# Designing a nanobody against a Nocardioides N-acetyltransferase

The target is an N-acetyltransferase from Nocardioides: MDVTVQENAAAHRYEAVDETGAVAGFVEFVDHRGTRLLFHTEVDDAYEGQGVGGALARQVLDQALAAGLDVRVTCPFLTSWIGRHPEYADKVTLG

The starting nanobody, numbered sequentially along its chain: QVQLQESGGGLVQPGGSLRLSCAASGTDIEYILLGWYRQAPGKERELVASIFEDDDTSYAESVEGRFTISRDNVKNTLYLQMNSLKPEDTAMYYCRDLDTLSWGQGTQVTVSS

Predicted structure:
Amino acid sequence: MDVTVQENAAAHRYEAVDETGAVAGFVEFVDHRGTRLLFHTEVDDAYEGQGVGGALARQVLDQALAAGLDVRVTCPFLTSWIGRHPEYADKVTLG
Amino acid sequence: QVQLQESGGGLVQPGGSLRLSCAASGTDIEYILLGWYRQAPGKERELVASIFEDDDTSYAESVEGRFTISRDNVKNTLYLQMNSLKPEDTAMYYCRDLDTLSWGQGTQVTVSS
Repeated sequence: MDVTVQENAAAHRYEAVDETGAVAGFVEFVDHRGTRLLFHTEVDDAYEGQGVGGALARQVLDQALAAGLDVRVTCPFLTSWIGRHPEYADKVTLG
Repeated sequence: QVQLQESGGGLVQPGGSLRLSCAASGTDIEYILLGWYRQAPGKERELVASIFEDDDTSYAESVEGRFTISRDNVKNTLYLQMNSLKPEDTAMYYCRDLDTLSWGQGTQVTVSS
């Protein structure tokens, strides 16, 4: 399944959006002085097992880093995902 | 279990002020990340203010300079002081513990002439 991650600035979350425009999952954040804290991730049960979580994680991290933000991660899903993708570990703050 | 109870909403004229309270139980609000959200009719819920573990604060652009988030660790209560209220501030306001992801039940703020 192909999803595109979009930032919803008002809701303070990144949304994984499928080709129909439906939100398949999201990562919530708060911003503090150039640091973006990623604190909660959900993937809709209807999309479970279709690679949405990994696509969400990769695109969120890539977009936040490309925006020049200091990225902090406390979300359990992203923490575990980064543990399996160490190329991001030196680029973010865990905890 | 964490419970959050908002109060202090009401009907107010444009330019007026309100102070919202969020009484917490089941958690100590000292040293945790807390926020105020709002949801206007037909709109998605949005974050308006956050207070961090070190008491630093952050605000949405639409409320910066008008709203102040704070906490009283003795009363275990989070506050939102809302000044210079505008009709677009009309919404249900929720407090949220961002460590446990717990929500309050909300308090209605209506800004109308």

Every structure and binding outcome here is computed rather than measured.

## Mutant 1

Isoleucine 32 to glutamate in the binder's CDR1, with serine 58 to asparagine in CDR2: keep or toss? Keep; predicted binding improves, and this becomes the template, our running best. Position 32 makes no steady contact either way, and Asn58 preserves serine's hydrogen bond to the target's Asp31 backbone. The hydrogen bond to target His32 passes from binder Asp56 to Asp54. Neither replacement can be credited alone.

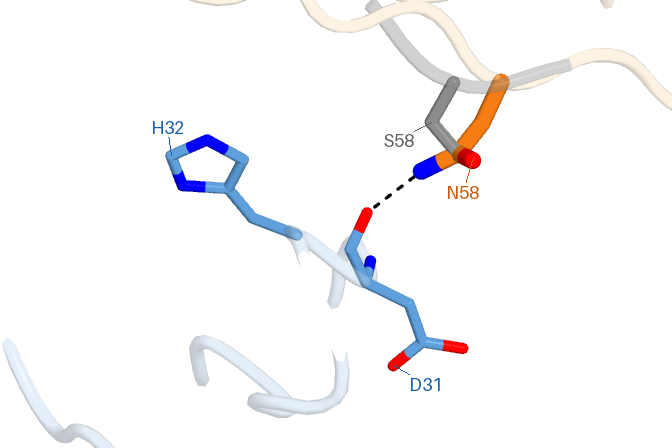
Serine 58 to asparagine near target Asp31 and His32, with the old side chain gray, the new orange and target residues blue. Here and below, any dashes link polar atoms that lie close in one sampled model; the description keeps to bonds found in a majority of the models.

## Mutant 2

Would leucine 33 to valine in CDR1 make the binder better? Probably not; predicted binding looks unchanged, so the template stays. Leucine grazes target Val30 and Leu37, while valine rests against Leu37. Binder Glu53 gains a salt bridge to target Arg72, but binder Asp54 loses its bonds to target His32 and Arg33. Gains and losses may cancel.

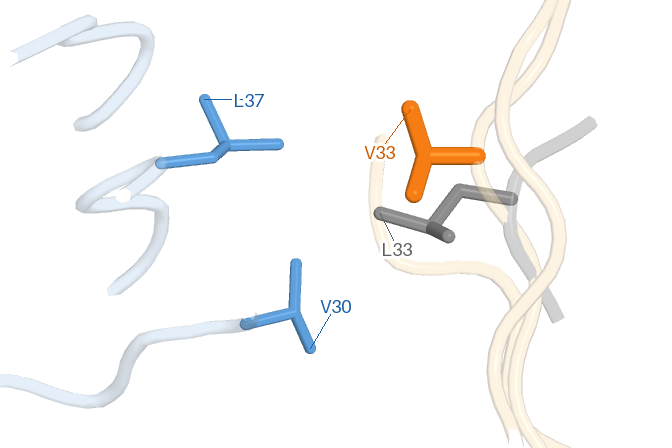
Leucine 33 to valine, with target Val30 and Leu37.

## Mutant 3

Could asparagine 58 to leucine boost affinity? No, it is predicted to reduce binding. Leucine's side chain cannot hydrogen-bond to the target's Asp31 backbone and only brushes that residue and His12, suggesting that this exposed backbone prefers a polar partner.

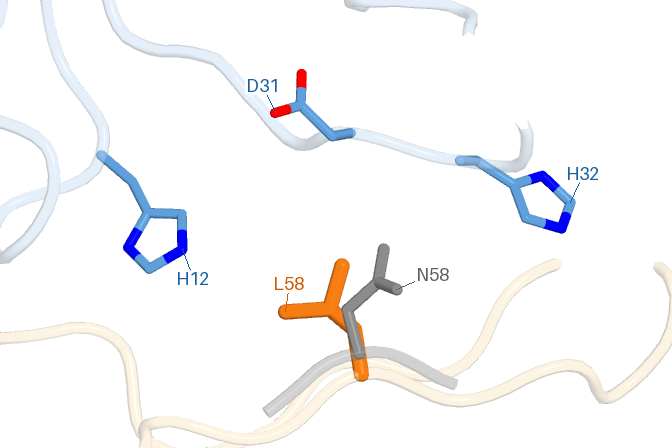
Asparagine 58 to leucine, with target His12, Asp31 and His32.

## Mutant 4

Isoleucine 29 to histidine and leucine 33 to valine in CDR1, with aspartate 56 to valine in CDR2: keep or toss? Keep; modelled binding improves, giving a new template. Position 29 remains without steady contact, and 33 remains marginal. Val56 lies against target His32, where aspartate met both His32 and Arg33. Elsewhere, binder Glu32 gains a salt bridge to target Arg72, and framework Tyr37 a hydrogen bond to target Glu28, so the benefit may be indirect.

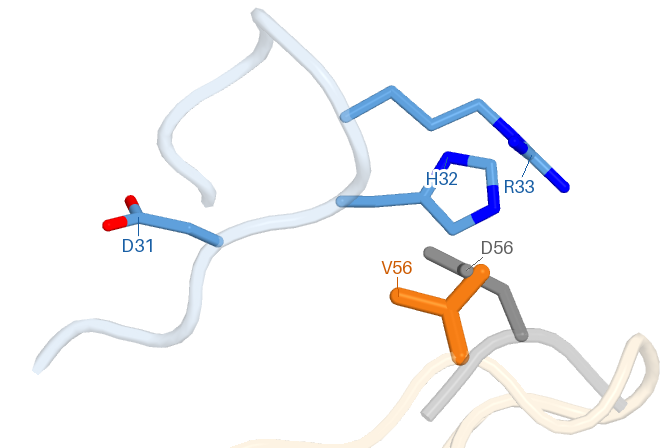
Aspartate 56 to valine, with target Asp31, His32 and Arg33.

## Mutant 5

Would arginine 96 to asparagine in CDR3 make the binder better? Probably, yes; predicted binding improves, and this becomes the template. Arginine's salt bridge to target Glu28 disappears, and asparagine finds no steady partner. Framework Leu47 shifts from target His12 to Phe39. These contacts do not readily explain the gain.

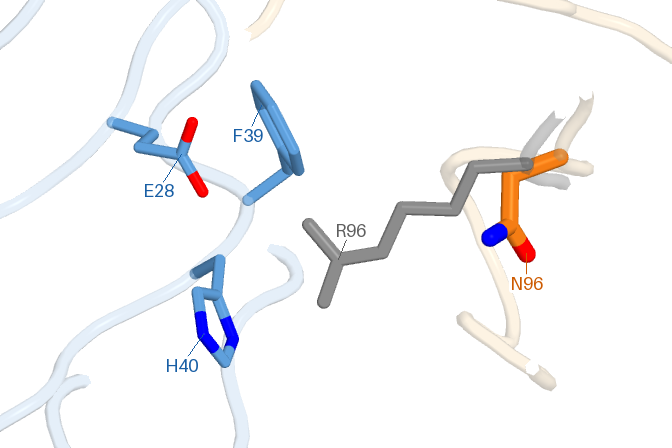
Arginine 96 to asparagine, with target Glu28, Phe39 and His40.

## Mutant 6

Could asparagine 58 to tyrosine, tyrosine 59 to lysine and aspartate 99 to tryptophan boost affinity? No, computed binding falls sharply, and the binder docks differently. Tyr58 abandons target Asp31 to hydrogen-bond with His40 and Glu42, while Lys59 has no steady partner. In CDR3, Trp99 occupies the target's Val30 and His32, formerly covered by CDR2. The large rings may not fit the original arrangement.

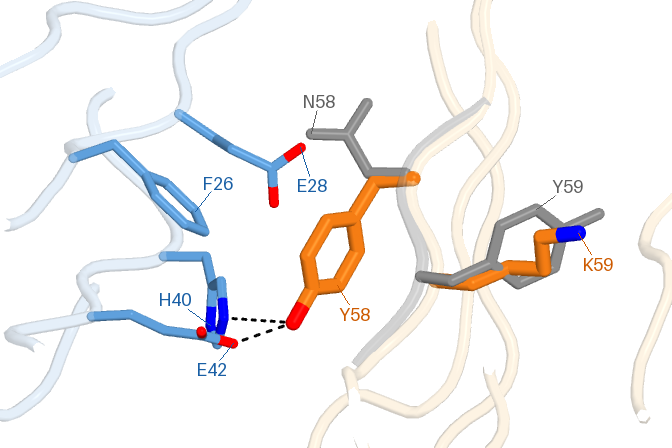
Asparagine 58 to tyrosine and tyrosine 59 to lysine, with target Phe26, Glu28, His40 and Glu42, the old binder overlaid on the new pose.

## Mutant 7

Valine 56 to glycine with asparagine 58 to serine: keep or toss? Toss; predicted binding is far worse, with no reliable docking. In the template, Val56 leans on target His32 and Arg33, and Asn58 on target His12, Val30 and Asp31. Shrinking both plausibly removes too much packing, and glycine may loosen the loop.

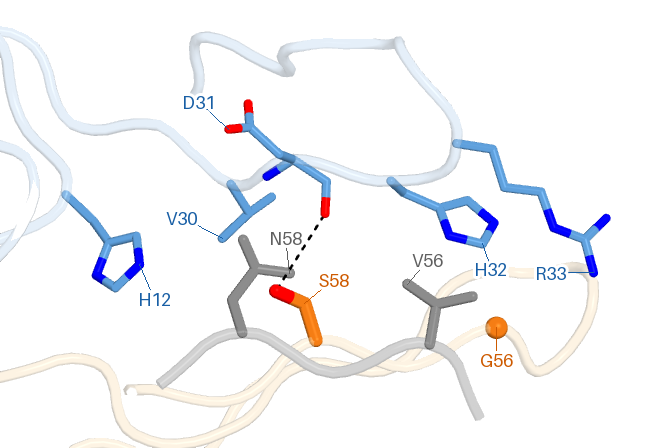
Valine 56 to glycine and asparagine 58 to serine, with target His12 and Val30 through Arg33.

## Mutant 8

Would serine 50 to valine, phenylalanine 52 to serine and leucine 98 to arginine make the binder better? Probably not; it looks far worse in prediction, and its placement is uncertain. Ser50 only skims target Val30, but CDR2's Phe52 covers target Val30, Asp31, His32 and Leu37, and CDR3's Leu98 meets target Phe39. Polar replacements probably undermine both hydrophobic contacts.

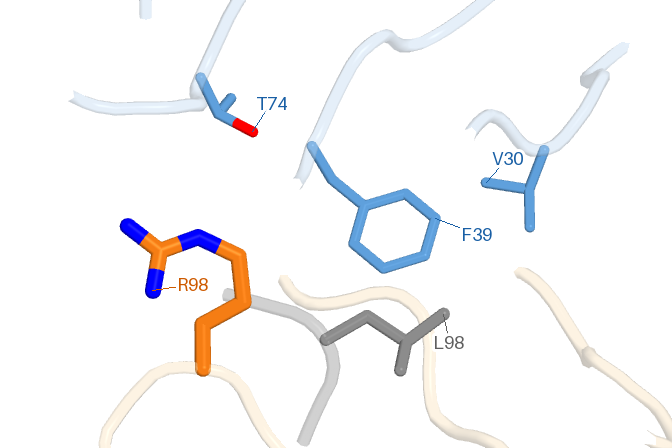
Leucine 98 to arginine, overlaid on the earlier pose, with target Val30, Phe39 and Thr74.

## Mutant 9

Could aspartate 54 to leucine, asparagine 58 to lysine and leucine 98 to tyrosine boost affinity? No, expected binding drops steeply, and no convincing complex forms. Leucine cannot reproduce Asp54's hydrogen bond to target His32 or salt bridge to Arg33. Lysine and tyrosine may also fit poorly against target Asp31 and Phe39, respectively.

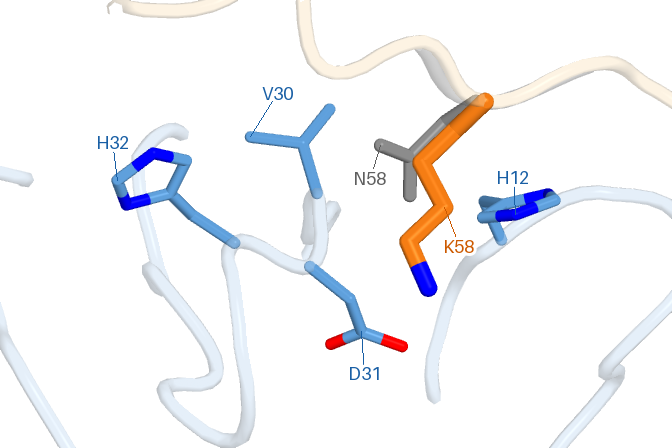
Asparagine 58 to lysine, overlaid on the earlier pose, with target His12, Val30, Asp31 and His32.

## Mutant 10

Aspartate 54 to tyrosine, tyrosine 59 to phenylalanine and aspartate 99 to asparagine: keep or toss? Toss; modelled binding worsens greatly, leaving no trustworthy pose. The template's Tyr59 and Asp99 only graze target His12 and Thr74, so losing Asp54's charge beside target Arg33 is the likeliest cause.

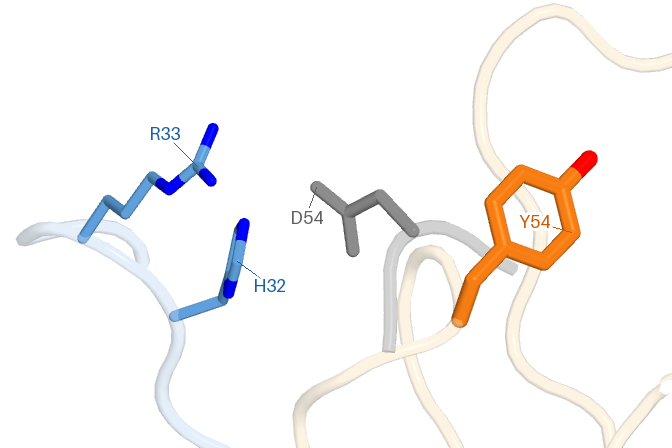
Aspartate 54 to tyrosine, with target His32 and Arg33.

## Mutant 11

Would glutamate 32 to asparagine, phenylalanine 52 to leucine and tyrosine 59 to serine make the binder better? Probably not; predicted binding is much poorer, and the docking is unresolved. Neutral asparagine cannot keep the salt bridge to target Arg72, and leucine offers less surface than Phe52's ring. Either loss could matter more than Tyr59's faint contact.

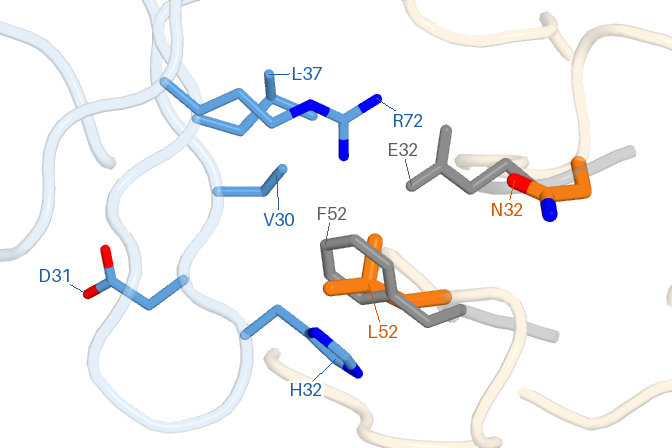
Phenylalanine 52 to leucine and glutamate 32 to asparagine, overlaid on the earlier pose, with target Val30 through His32, Leu37 and Arg72.

## Mutant 12

Could serine 50 to tyrosine, phenylalanine 52 to tyrosine and aspartate 54 to isoleucine boost affinity? No, computed binding plunges, without a dependable pose. Added bulk may crowd target Val30, while isoleucine cannot make Asp54's polar bonds to target His32 and Arg33.

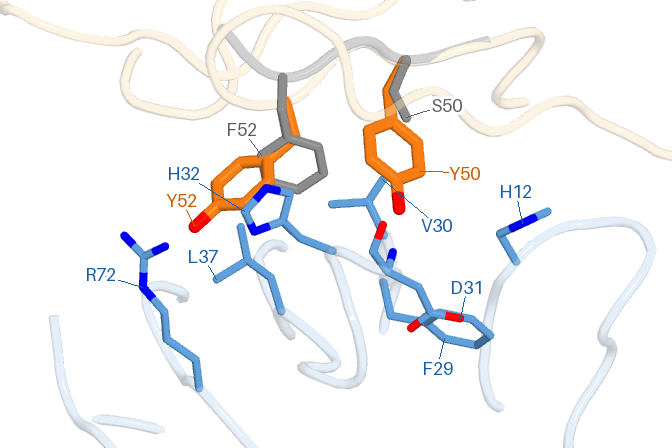
Serine 50 and phenylalanine 52 to tyrosine, overlaid on the earlier pose, with target His12, Phe29 through His32, Leu37 and Arg72.

## Mutant 13

Phenylalanine 52 to histidine with aspartate 99 to tyrosine: keep or toss? Toss; predicted binding is far worse, and the binder reorients. His52 moves to target His12, Glu28 and Phe39, while Tyr99 takes over target His32 and Leu37. As in mutant 6, an aromatic residue at 99 may compete for CDR2's site.

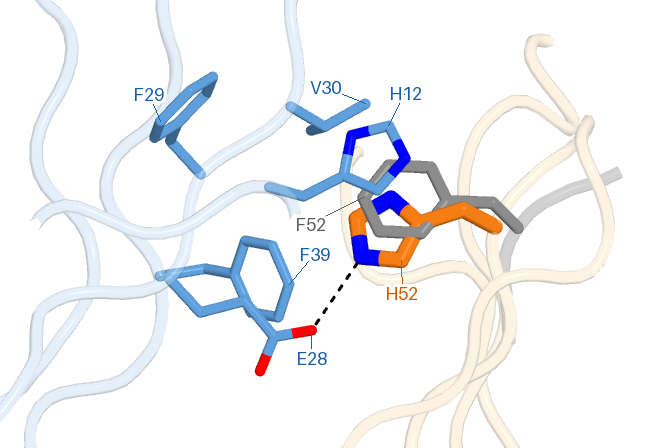
Phenylalanine 52 to histidine, with target His12, Glu28 through Val30 and Phe39, the old binder overlaid on the new pose.

## Mutant 14

Would tyrosine 59 to glutamine and leucine 98 to valine make the binder better? Probably not; modelled binding is much weaker, in a different pose. Val98 still meets target Phe39, and position 59 trades a light touch on target His12 for one on Glu42. The contacts leave so large a loss unexplained.

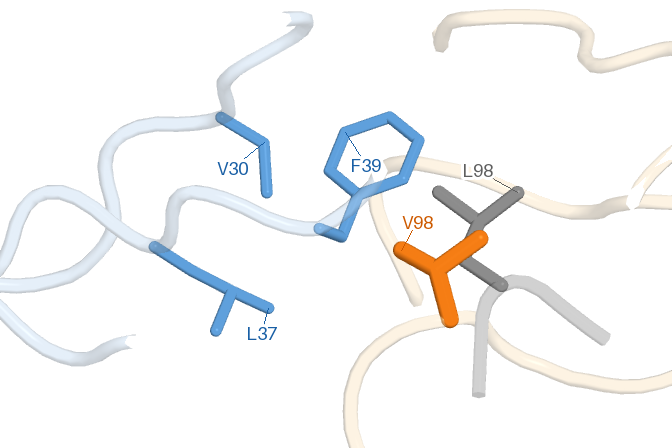
Leucine 98 to valine, with target Val30, Leu37 and Phe39.

## Mutant 15

Could phenylalanine 52 to tryptophan, valine 56 to isoleucine and leucine 98 to valine boost affinity? No, predicted binding falls heavily, and the binder cannot be placed reliably. All three positions stay hydrophobic, which suggests that size and shape also matter against target His32, Leu37 and Phe39.

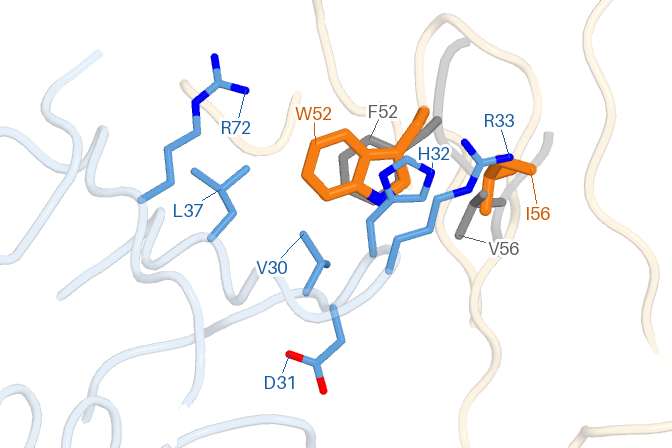
Phenylalanine 52 to tryptophan and valine 56 to isoleucine, with target Val30 through Arg33, Leu37 and Arg72.

## Mutant 16

Aspartate 55 to glycine, asparagine 96 to arginine and aspartate 99 to isoleucine: keep or toss? Keep; computed binding improves, making this the template. Position 55 in CDR2 has no steady contact either way. Arg96 restores the salt bridge to target Glu28, Ile99 brushes target Leu37 and Arg72 as well as Thr74, and binder Asn58 gains a hydrogen bond to target His12. Since removing Arg96 helps in mutant 5, we cannot assume its return explains the gain.

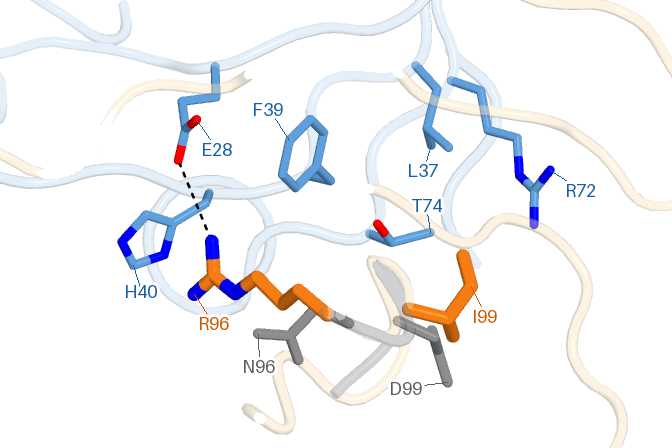
Asparagine 96 to arginine and aspartate 99 to isoleucine, with target Glu28, Leu37, Phe39, His40, Arg72 and Thr74.

## Mutant 17

Would histidine 29 to isoleucine, valine 33 to leucine and glutamate 53 to aspartate make the binder better? Probably not; predicted binding is far worse. Positions 29 and 53 still lack steady contacts, and 33 still grazes target Val30 and Leu37. Yet binder Glu32 loses target Arg72, and binder Phe52 loses target Leu37, so these peripheral residues may help position the loops.

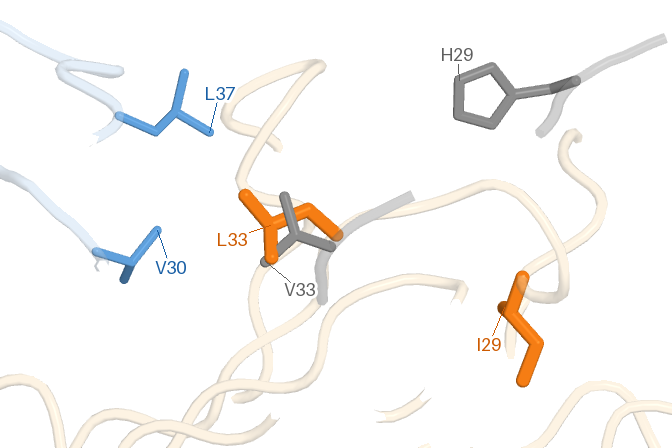
Valine 33 to leucine and histidine 29 to isoleucine, with target Val30 and Leu37.

## What does this target want?

The best design is mutant 16, predicted to bind far better than the start: QVQLQESGGGLVQPGGSLRLSCAASGTDHEYEVLGWYRQAPGKERELVASIFEDGVTNYAESVEGRFTISRDNVKNTLYLQMNSLKPEDTAMYYCRDLITLSWGQGTQVTVSS

It carries forward His29, Glu32, Val33, Gly55, Val56, Asn58 and Ile99.

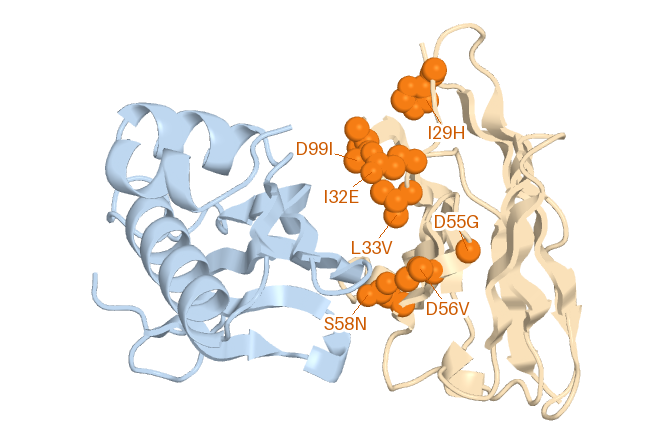
The final complex, target pale blue and binder pale orange, with side chains that differ from the start as orange spheres.

The predictions favor a CDR2 fitted to the target's Val30 through Arg33: phenylalanine at 52, an acid at 54, compact valine at 56 and a hydrogen-bonding amide at 58. Around it, binder Leu98 covers target Phe39, binder Glu32 pairs with target Arg72, and binder Tyr37 and Arg96 engage target Glu28, though that salt bridge appears dispensable. Framework Glu44 and Glu61 reach target Arg13 and Ala10, respectively.

They disfavor leucine at 58 and, judging only from combined replacements, changes to Phe52, Asp54 or Leu98, aromatic rings at 99, and peripheral changes that pull Glu32 and Phe52 from their partners.